# Side-chain replacements in a minibinder against 3-dehydroquinate dehydratase

An arginine on a strand of 3-dehydroquinate dehydratase from Ignavibacteria marked this binding site, setting a positive charge beside a patch of leucine, isoleucine and phenylalanine. Facing it was a helical minibinder of 94 residues.

Target sequence: MKILVINGPNLNILGKRDKAQYGNLTLEMIESKLSSEFSEDIFSFRQSNSESEICSLIQNSSLFDGILLNPGGYTHTSVAIRDAIEASTIPIIEIHLSNITSREDFRKKQLTSSKTAGYISGFKENSYLAGAYLIKKLFLSKLIEGEK

Starting binder: SNFDRKLLGRPKLTLEEAVKVMKAFLELSDEELDEQFKDISSDEAKQIFKEFVTNMFDIFQEQGLSEEDIKLFNEFQDKFEEWLRKRRAREAAQ

The two are predicted to dock like this:
């Protein structure tokens, strides 16, 4: 399968952030773990701090079979990304490294998550691995059911 | 054949170059593909394909792709993955 992994704002400095919340791994190390665990699949990796660039990445992703999206803080604020997710014809699973429900009260609003196929929060780098597994299950399930 | 394998692995392809190499690839038989890729491993061939997917996505982001170009890419991918699967199966049987 072809899987697009989009990492939103501040994920480019992963490894310098709070390790209790985000773990010890850099983004490159997470990408290596994904590629190694799912060696039969093709991953493309993109990171952006820009809301507009993330929208464009989602909009122009029809080459891929699924998207793993970590929108970072835009999860709680971005109607634009939420609407791009809703318009997507490709399944999108939302990823968070930390358990966002145990943090600041403002993180309880998850604007983007409501339009994804689902979200995985709180398992650090394993949230990405679980997301890749589920993207593959969603795609296989659609093929078996004859497309609903 | 007009297939140039070096274009698949080349960074910063133009859309015209990408379309040309995909069309040339689609004209080749499995035996011709085996010959074109005989000097590199199946893992190296997969890495070349990954790089090509990245380049195609960059083209898509920069200028868009037509429905015809997306269809061509999907056909190319299907053939490349099926050929590579068959090649790996033959390698395992030896």
């Amino acid at each position: 399968m072809k899987i697009l992994v989009i990492n939103g704002p501040n994920l480019n400095i992963l490894g310098k952030r709070d390790k209790a919340q985000y773990g010890n791994l850099t983004l490159e190390m997470i990408e290596s773990k994904l590629s190694s665990e799912f060696s039969e699949d093709i991953f493309s990796f993109r990171q952006s701090n820009s809301e507009s660039e993330i929208c464009s990445l989602i909009q122009n992703s029809s080459l891929f079979d699924g998207i793993l999206l970590n929108p970072g803080g835009y999860t709680h604020t971005s109607v634009a990304i939420r609407d791009a997710i809703e318009a997507s014809t490709i399944p999108i699973i939302e990823i968070h490294l930390s358990n966002i429900t145990s943090r600041e009260d403002f993180r309880k609003k998850q604007l983007t998550s409501s339009k994804t196929a689902g979200y995985i929060s709180g398992f650090k780098e394993n949230s990405y691995l679980a997301g890749a597994y589920l993207i593959k299950k969603l795609f296989l399930s659609k093929l078996i059911e004859g497309e609903k | 054949s007009n297939f140039d394998r070096k274009l698949l692995g080349r960074p910063k392809l133009t859309l015209e170059e990408a379309v040309k190499v995909m069309k040339a690839f689609l004209e080749l038989s499995d035996e011709e593909l085996d010959e074109q890729f005989k000097d590199i491993s199946s893992d190296e061939a997969k890495q070349i394909f990954k790089e090509f997917v990245t380049n195609m996505f960059d083209i898509f982001q920069e200028q868009g792709l037509s429905e015809e170009d997306i269809k061509l890419f999907n056909e190319f991918q299907d053939k490349f993955e099926e050929w590579l699967r068959k090649r790996r199966a033959r390698e395992a049987a030896q």

All structures and outcomes here were computed, and none was confirmed by experiment.

In the starting model, binder helix 4 lay across the nonpolar patch and paired with that arginine, target R46, while helix 5 reached target K2 and L63. Each design was compared with the best so far, called the working design.

## R88->K

Binder R88, on helix 5, only grazed target E40. With R88->K, the binder was predicted to bind much as before. Lysine kept the charge but made no lasting contact, suggesting a peripheral position. R88 stayed.

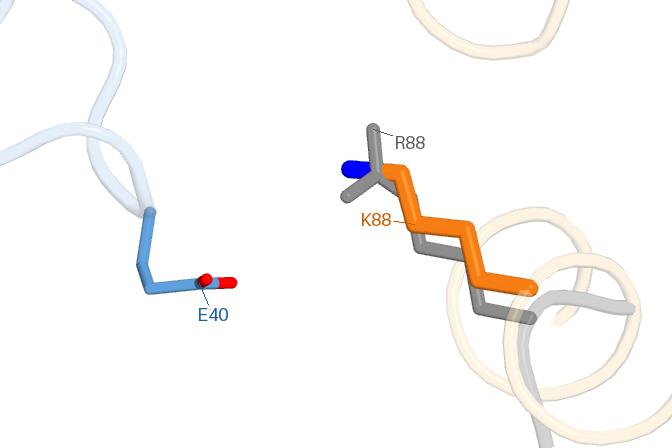
R88->K near target E40, with the old side chain gray, the new one orange and the target blue. Each close-up shows one of several predicted models, with close polar atoms joined by dashes; the description keeps to bonds found in a majority of the models.

## K50->V and D58->P

On helix 4, K50 rested against target I42 and D58 formed a salt bridge with target R46. Engineered into the working design, the pair loosened predicted binding and was dropped. No reliable complex emerged. Proline would remove the bridge and probably distort the helix, though valine may have contributed.

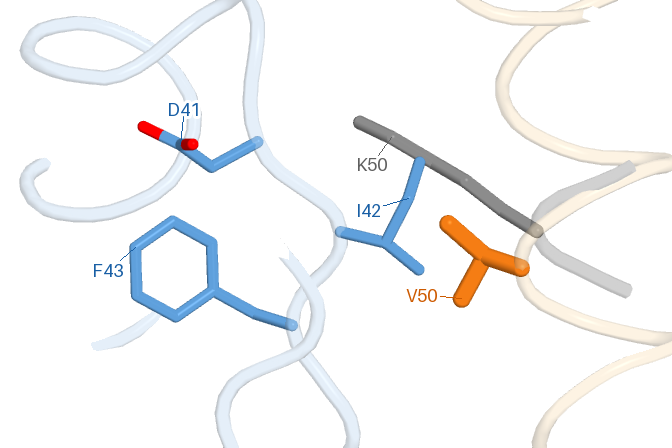
K50->V beside target D41, I42 and F43.

## F60->L and E81->W

Binder F60 lay against target N60 and L63, while E81 had no stable partner. Introducing both replacements left modelled affinity about unchanged, so neither was kept. Leucine retained those contacts and added target S61, and tryptophan reached target I42. Binder K46 lost its hydrogen bond to the target's E40 backbone, perhaps offsetting any gain.

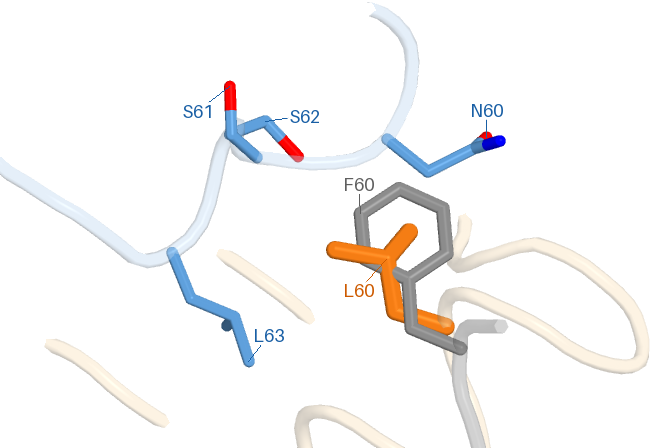
F60->L among target N60, S61, S62 and L63.

## F57->Y

Binder F57 nestled among target L4, R46, L57 and F64. With F57->Y, the binder was predicted to bind far less avidly, and F57 stayed. The complex could not be placed with confidence, but burying a hydroxyl in this largely nonpolar pocket would probably strip away its water without compensation.

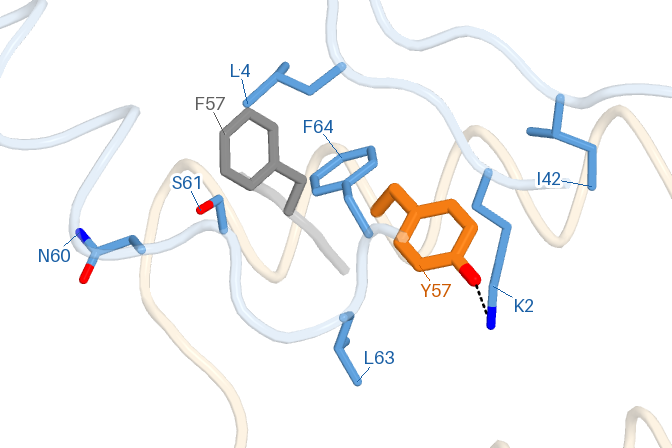
F57->Y with surrounding target residues, including L4, L63 and F64.

## F49->H and K50->F

Binder F49 and K50 both leaned on target I42. Together, the replacements weakened computed binding and were discarded. They made one position more polar and its neighbor aromatic, but without a dependable structure the cause remained unclear.

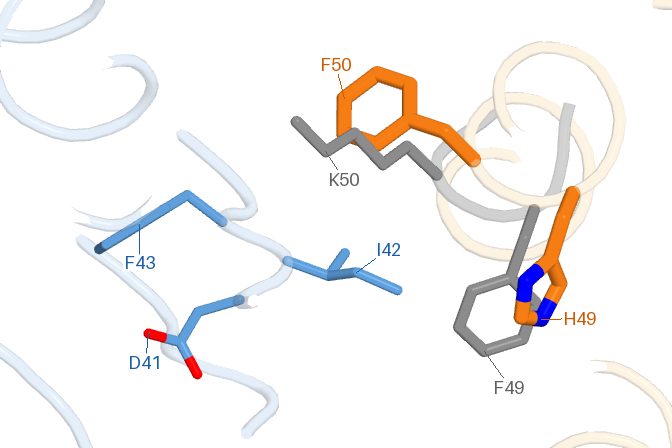
F49->H and K50->F near target D41, I42 and F43.

## F49->Q and Q61->L

Binder F49 touched target I42, and Q61, farther along helix 4, touched target L57. Introducing these replacements greatly increased predicted affinity, and both entered the working design.

Q49 still met target I42, while L61 contacted target L57 and N60. Binder T54 gained a hydrogen bond to target S44, and Q77 lost its bond to target K2. Leucine against leucine plausibly buried nonpolar surface better than glutamine had, although neither replacement was tested alone.

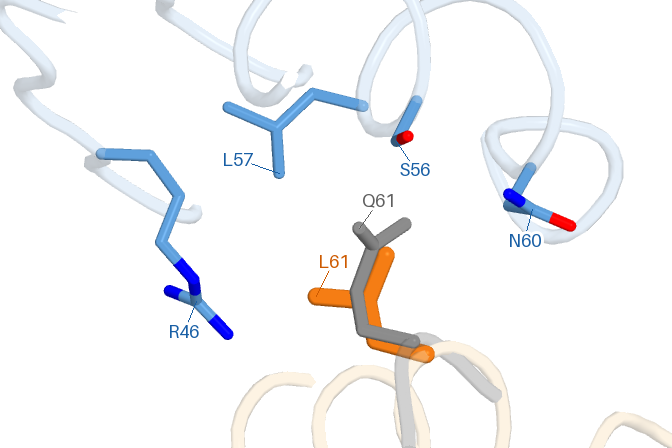
Q61->L beside target R46, S56, L57 and N60.

## T54->D

Binder T54 now hydrogen-bonded to target S44. With T54->D, the binder was expected to bind more avidly, and the replacement was carried forward. Aspartate kept that bond and added a salt bridge to target R46, although binder V53 lost contact with target K2. Engaging the arginine from the helical turn next to binder D58 probably supplied the gain.

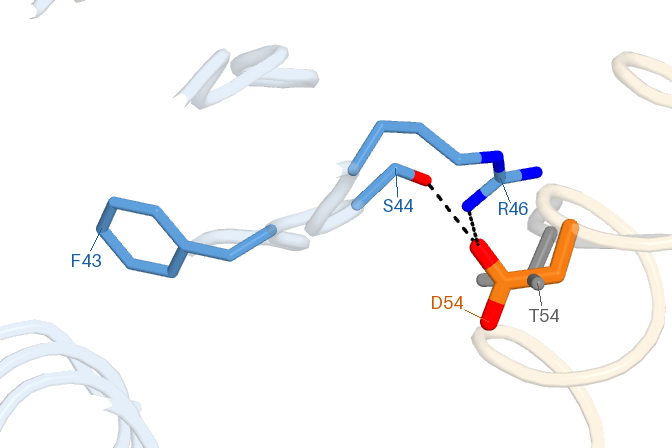
T54->D facing target F43, S44 and R46.

## L65->M

Binder L65, in the loop after helix 4, touched target L63. Built into the working design, L65->M roughly preserved predicted binding and was not adopted. Methionine met the same residue, so either nonpolar side chain apparently sufficed.

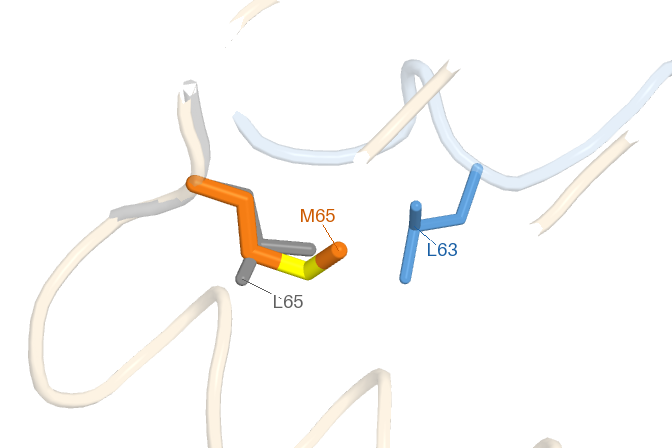
L65->M next to target L63.

## D58->E

Binder D58 was salt-bridged to target R46. Introducing D58->E decreased computed affinity, so aspartate stayed. Glutamate also formed the bridge, leaving the loss unexplained by contacts. Its extra methylene may have made the same pairing more strained or more costly to hold still.

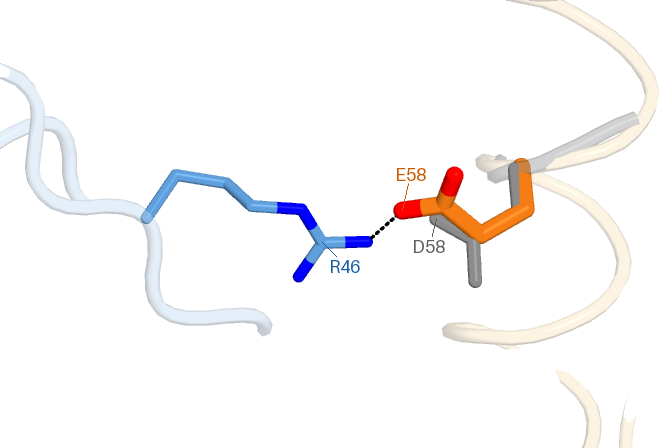
D58->E opposite target R46.

## F60->Q and E81->T

Binder F60 covered target N60, S62 and L63, while E81 brushed target M1 and E40. With both replacements, the binder was predicted to bind more avidly and became the working design.

Q60 stayed against target N60 and L63 and hydrogen-bonded to S62, while T81 only skimmed target E40. Binder N74 gained a hydrogen bond to target K2, but K46 lost its bond to the target's E40 backbone and I70 left target L63. An amide may have suited this polar loop, though the two replacements' effects could not be separated.

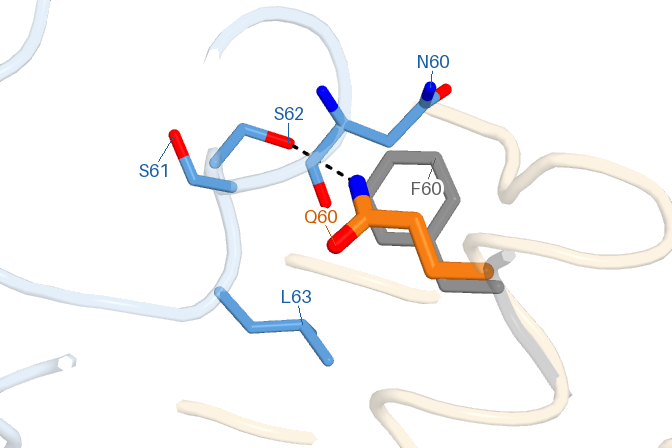
F60->Q along target N60, S61, S62 and L63.

## Q77->T

Binder Q77, on helix 5, rested against target K2. Engineered into the working design, Q77->T tightened modelled binding and was kept. Threonine touched both target K2 and I42, while binder K50 came away from I42. The short, branched side chain probably fitted better against the two target strands.

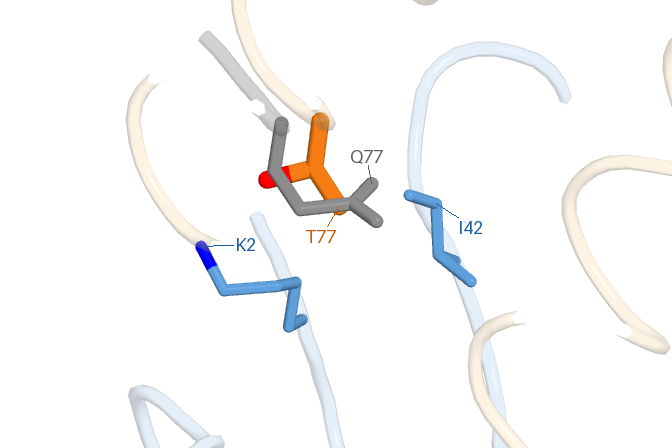
Q77->T beside target K2 and I42.

## Q49->W and T77->E

Binder Q49 and T77 both contacted target I42, and T77 also met target K2. Introducing the pair sharply decreased predicted affinity, and it was rejected.

W49 remained on target I42, whereas E77 left it and formed a salt bridge with target K2. Binder N74 lost its bond to that lysine and R85 lost target E40, although K50 and V53 regained target I42 and K2, respectively. The bridge may not have repaid the displaced interactions, or tryptophan may have been too bulky.

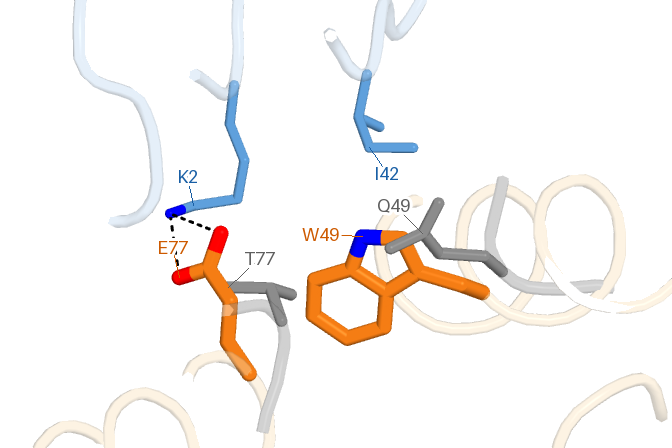
Q49->W and T77->E near target K2 and I42.

## Q49->H and K50->S

Binder Q49 lay on target I42, and K50 now touched target F45. With these replacements, the binder was expected to bind less avidly, so neither was retained. Histidine held on to target I42, but serine scarcely reached it and binder T77 lost it. Thinner packing along this strand was a plausible cause.

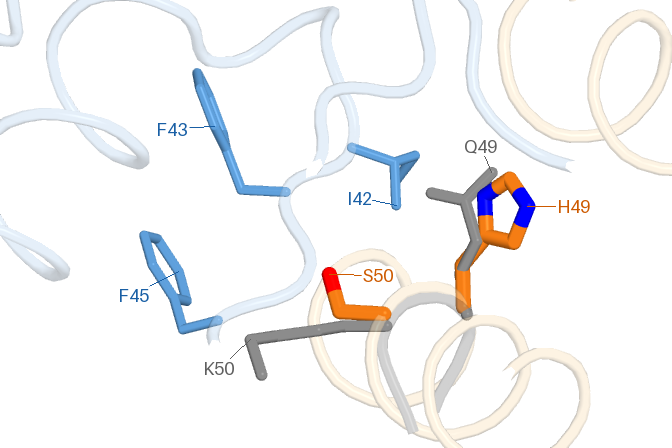
Q49->H and K50->S by target I42, F43 and F45.

## K50->M

Binder K50, the neighbor of target F45, was next replaced alone. K50->M largely preserved computed binding, and lysine stayed. Methionine settled against target F43 instead, suggesting that a long side chain could serve here without a charge.

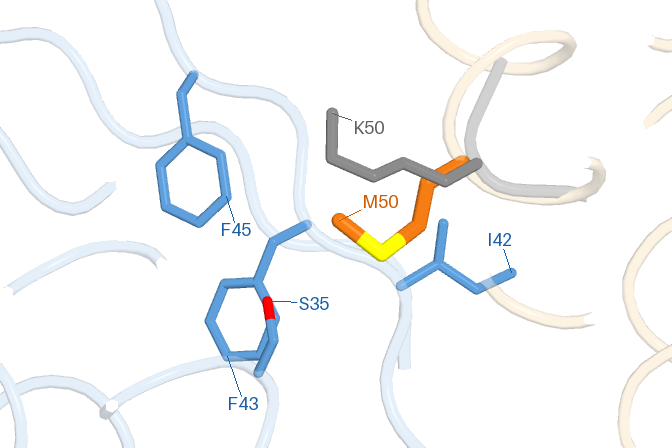
K50->M near target S35, I42, F43 and F45.

## K50->Q and F57->L

Binder K50 touched target F45, and F57 occupied the pocket of target L4, R46, L57 and F64. Introducing both replacements left predicted affinity about the same, and neither was kept. Glutamine hydrogen-bonded to the target's F43 backbone, while leucine retained only target R46 and F64. The new bond may have balanced the reduced packing.

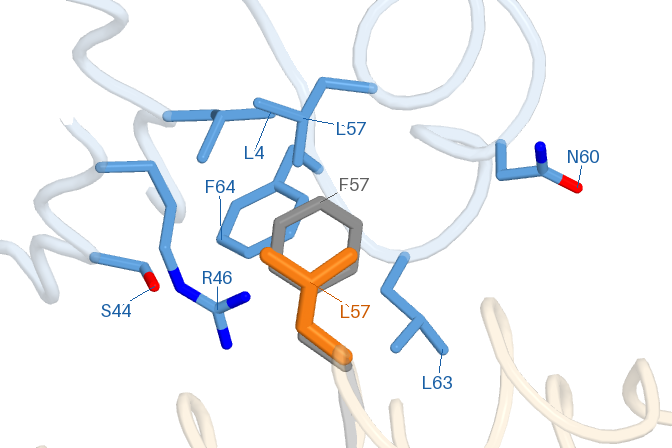
Binder F57->L among target residues including L4, R46, L57 and F64.

## Q49->L and L61->F

Binder Q49 met target I42, and L61 met target L57 and N60. With this pair, the binder was predicted to bind less avidly, so the working design stood.

L49 kept target I42, while F61 traded target N60 for S56. Binder T77 lost target I42, although I70 touched target L63 and Q60 bonded to its backbone. The larger ring may have shifted the helix, but its effect was not isolated.

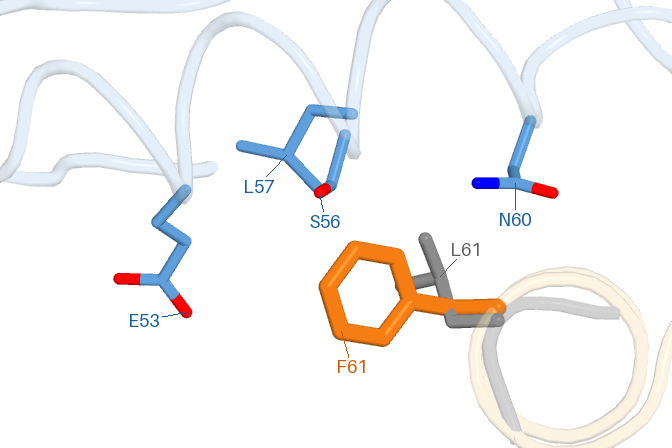
L61->F beside target E53, S56, L57 and N60.

## D54->H and F73->V

Binder D54 bonded to target S44 and R46, while F73 lay against target K2 and L63. Built into the working design, the pair roughly preserved modelled binding and was not adopted.

Histidine packed against target R46 and hydrogen-bonded to it, and valine kept the partners of F73. Binder T77 lost target K2 as V53 gained it, and Q60 reached target S61 and the L63 backbone. Position 54 could apparently engage the arginine without a negative charge.

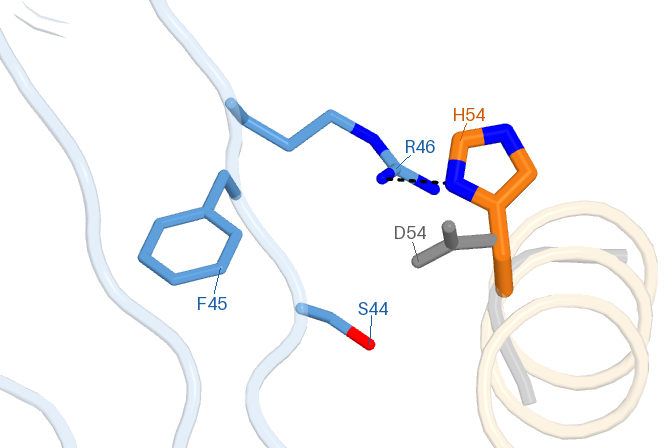
D54->H facing target S44, F45 and R46.

## Q60->H

Binder Q60 touched target N60 and L63 and hydrogen-bonded to S62. Introducing Q60->H left computed affinity essentially unchanged, and glutamine stayed. Histidine kept the packing but bonded to the target's N60 backbone instead, while binder F57 and I70 picked up target L63. The loop seemed to accept either polar partner.

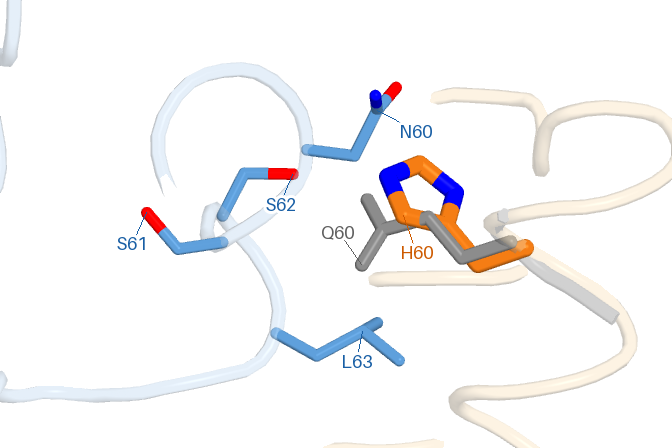
Q60->H along target N60, S61, S62 and L63.

## The best design and what the target favored

Best sequence overall: SNFDRKLLGRPKLTLEEAVKVMKAFLELSDEELDEQFKDISSDEAKQIQKEFVDNMFDIQLEQGLSEEDIKLFNEFTDKFTEWLRKRRAREAAQ

This design carried F49->Q, T54->D, F60->Q, Q61->L, Q77->T and E81->T. It was predicted to bind far better than the start, with a confidently modelled interface.

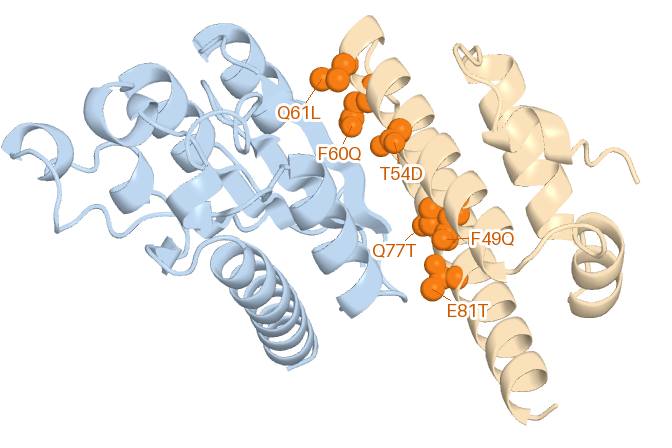
The final complex, with the target pale blue, the binder pale orange and side chains that differ from the start as orange spheres.

The predictions favored a nonpolar core on binder helix 4: V53 against target I42 and F64, F57 in the neighboring pocket, and L61 against target L57. Beside this core, they favored the short acids D54 and D58 around target R46, though histidine at 54 was tolerated alongside F73->V.

At the rim, the preferred binder had a hydrogen-bonding side chain at 60, glutamine at 49, a long flexible residue at 50 and compact threonine at 77. Binder K46 and N74 hydrogen-bonded to the target's S39–D41 loop and K2, respectively, while nonpolar residues at 65 and 73 covered target L63.

The predictions argued most directly against tyrosine at binder position 57 and glutamate at 58. Proline at 58, phenylalanine at 61, glutamate at 77, tryptophan, histidine or leucine at 49, and small or aromatic residues at 50 were also disfavored, but only in paired replacements.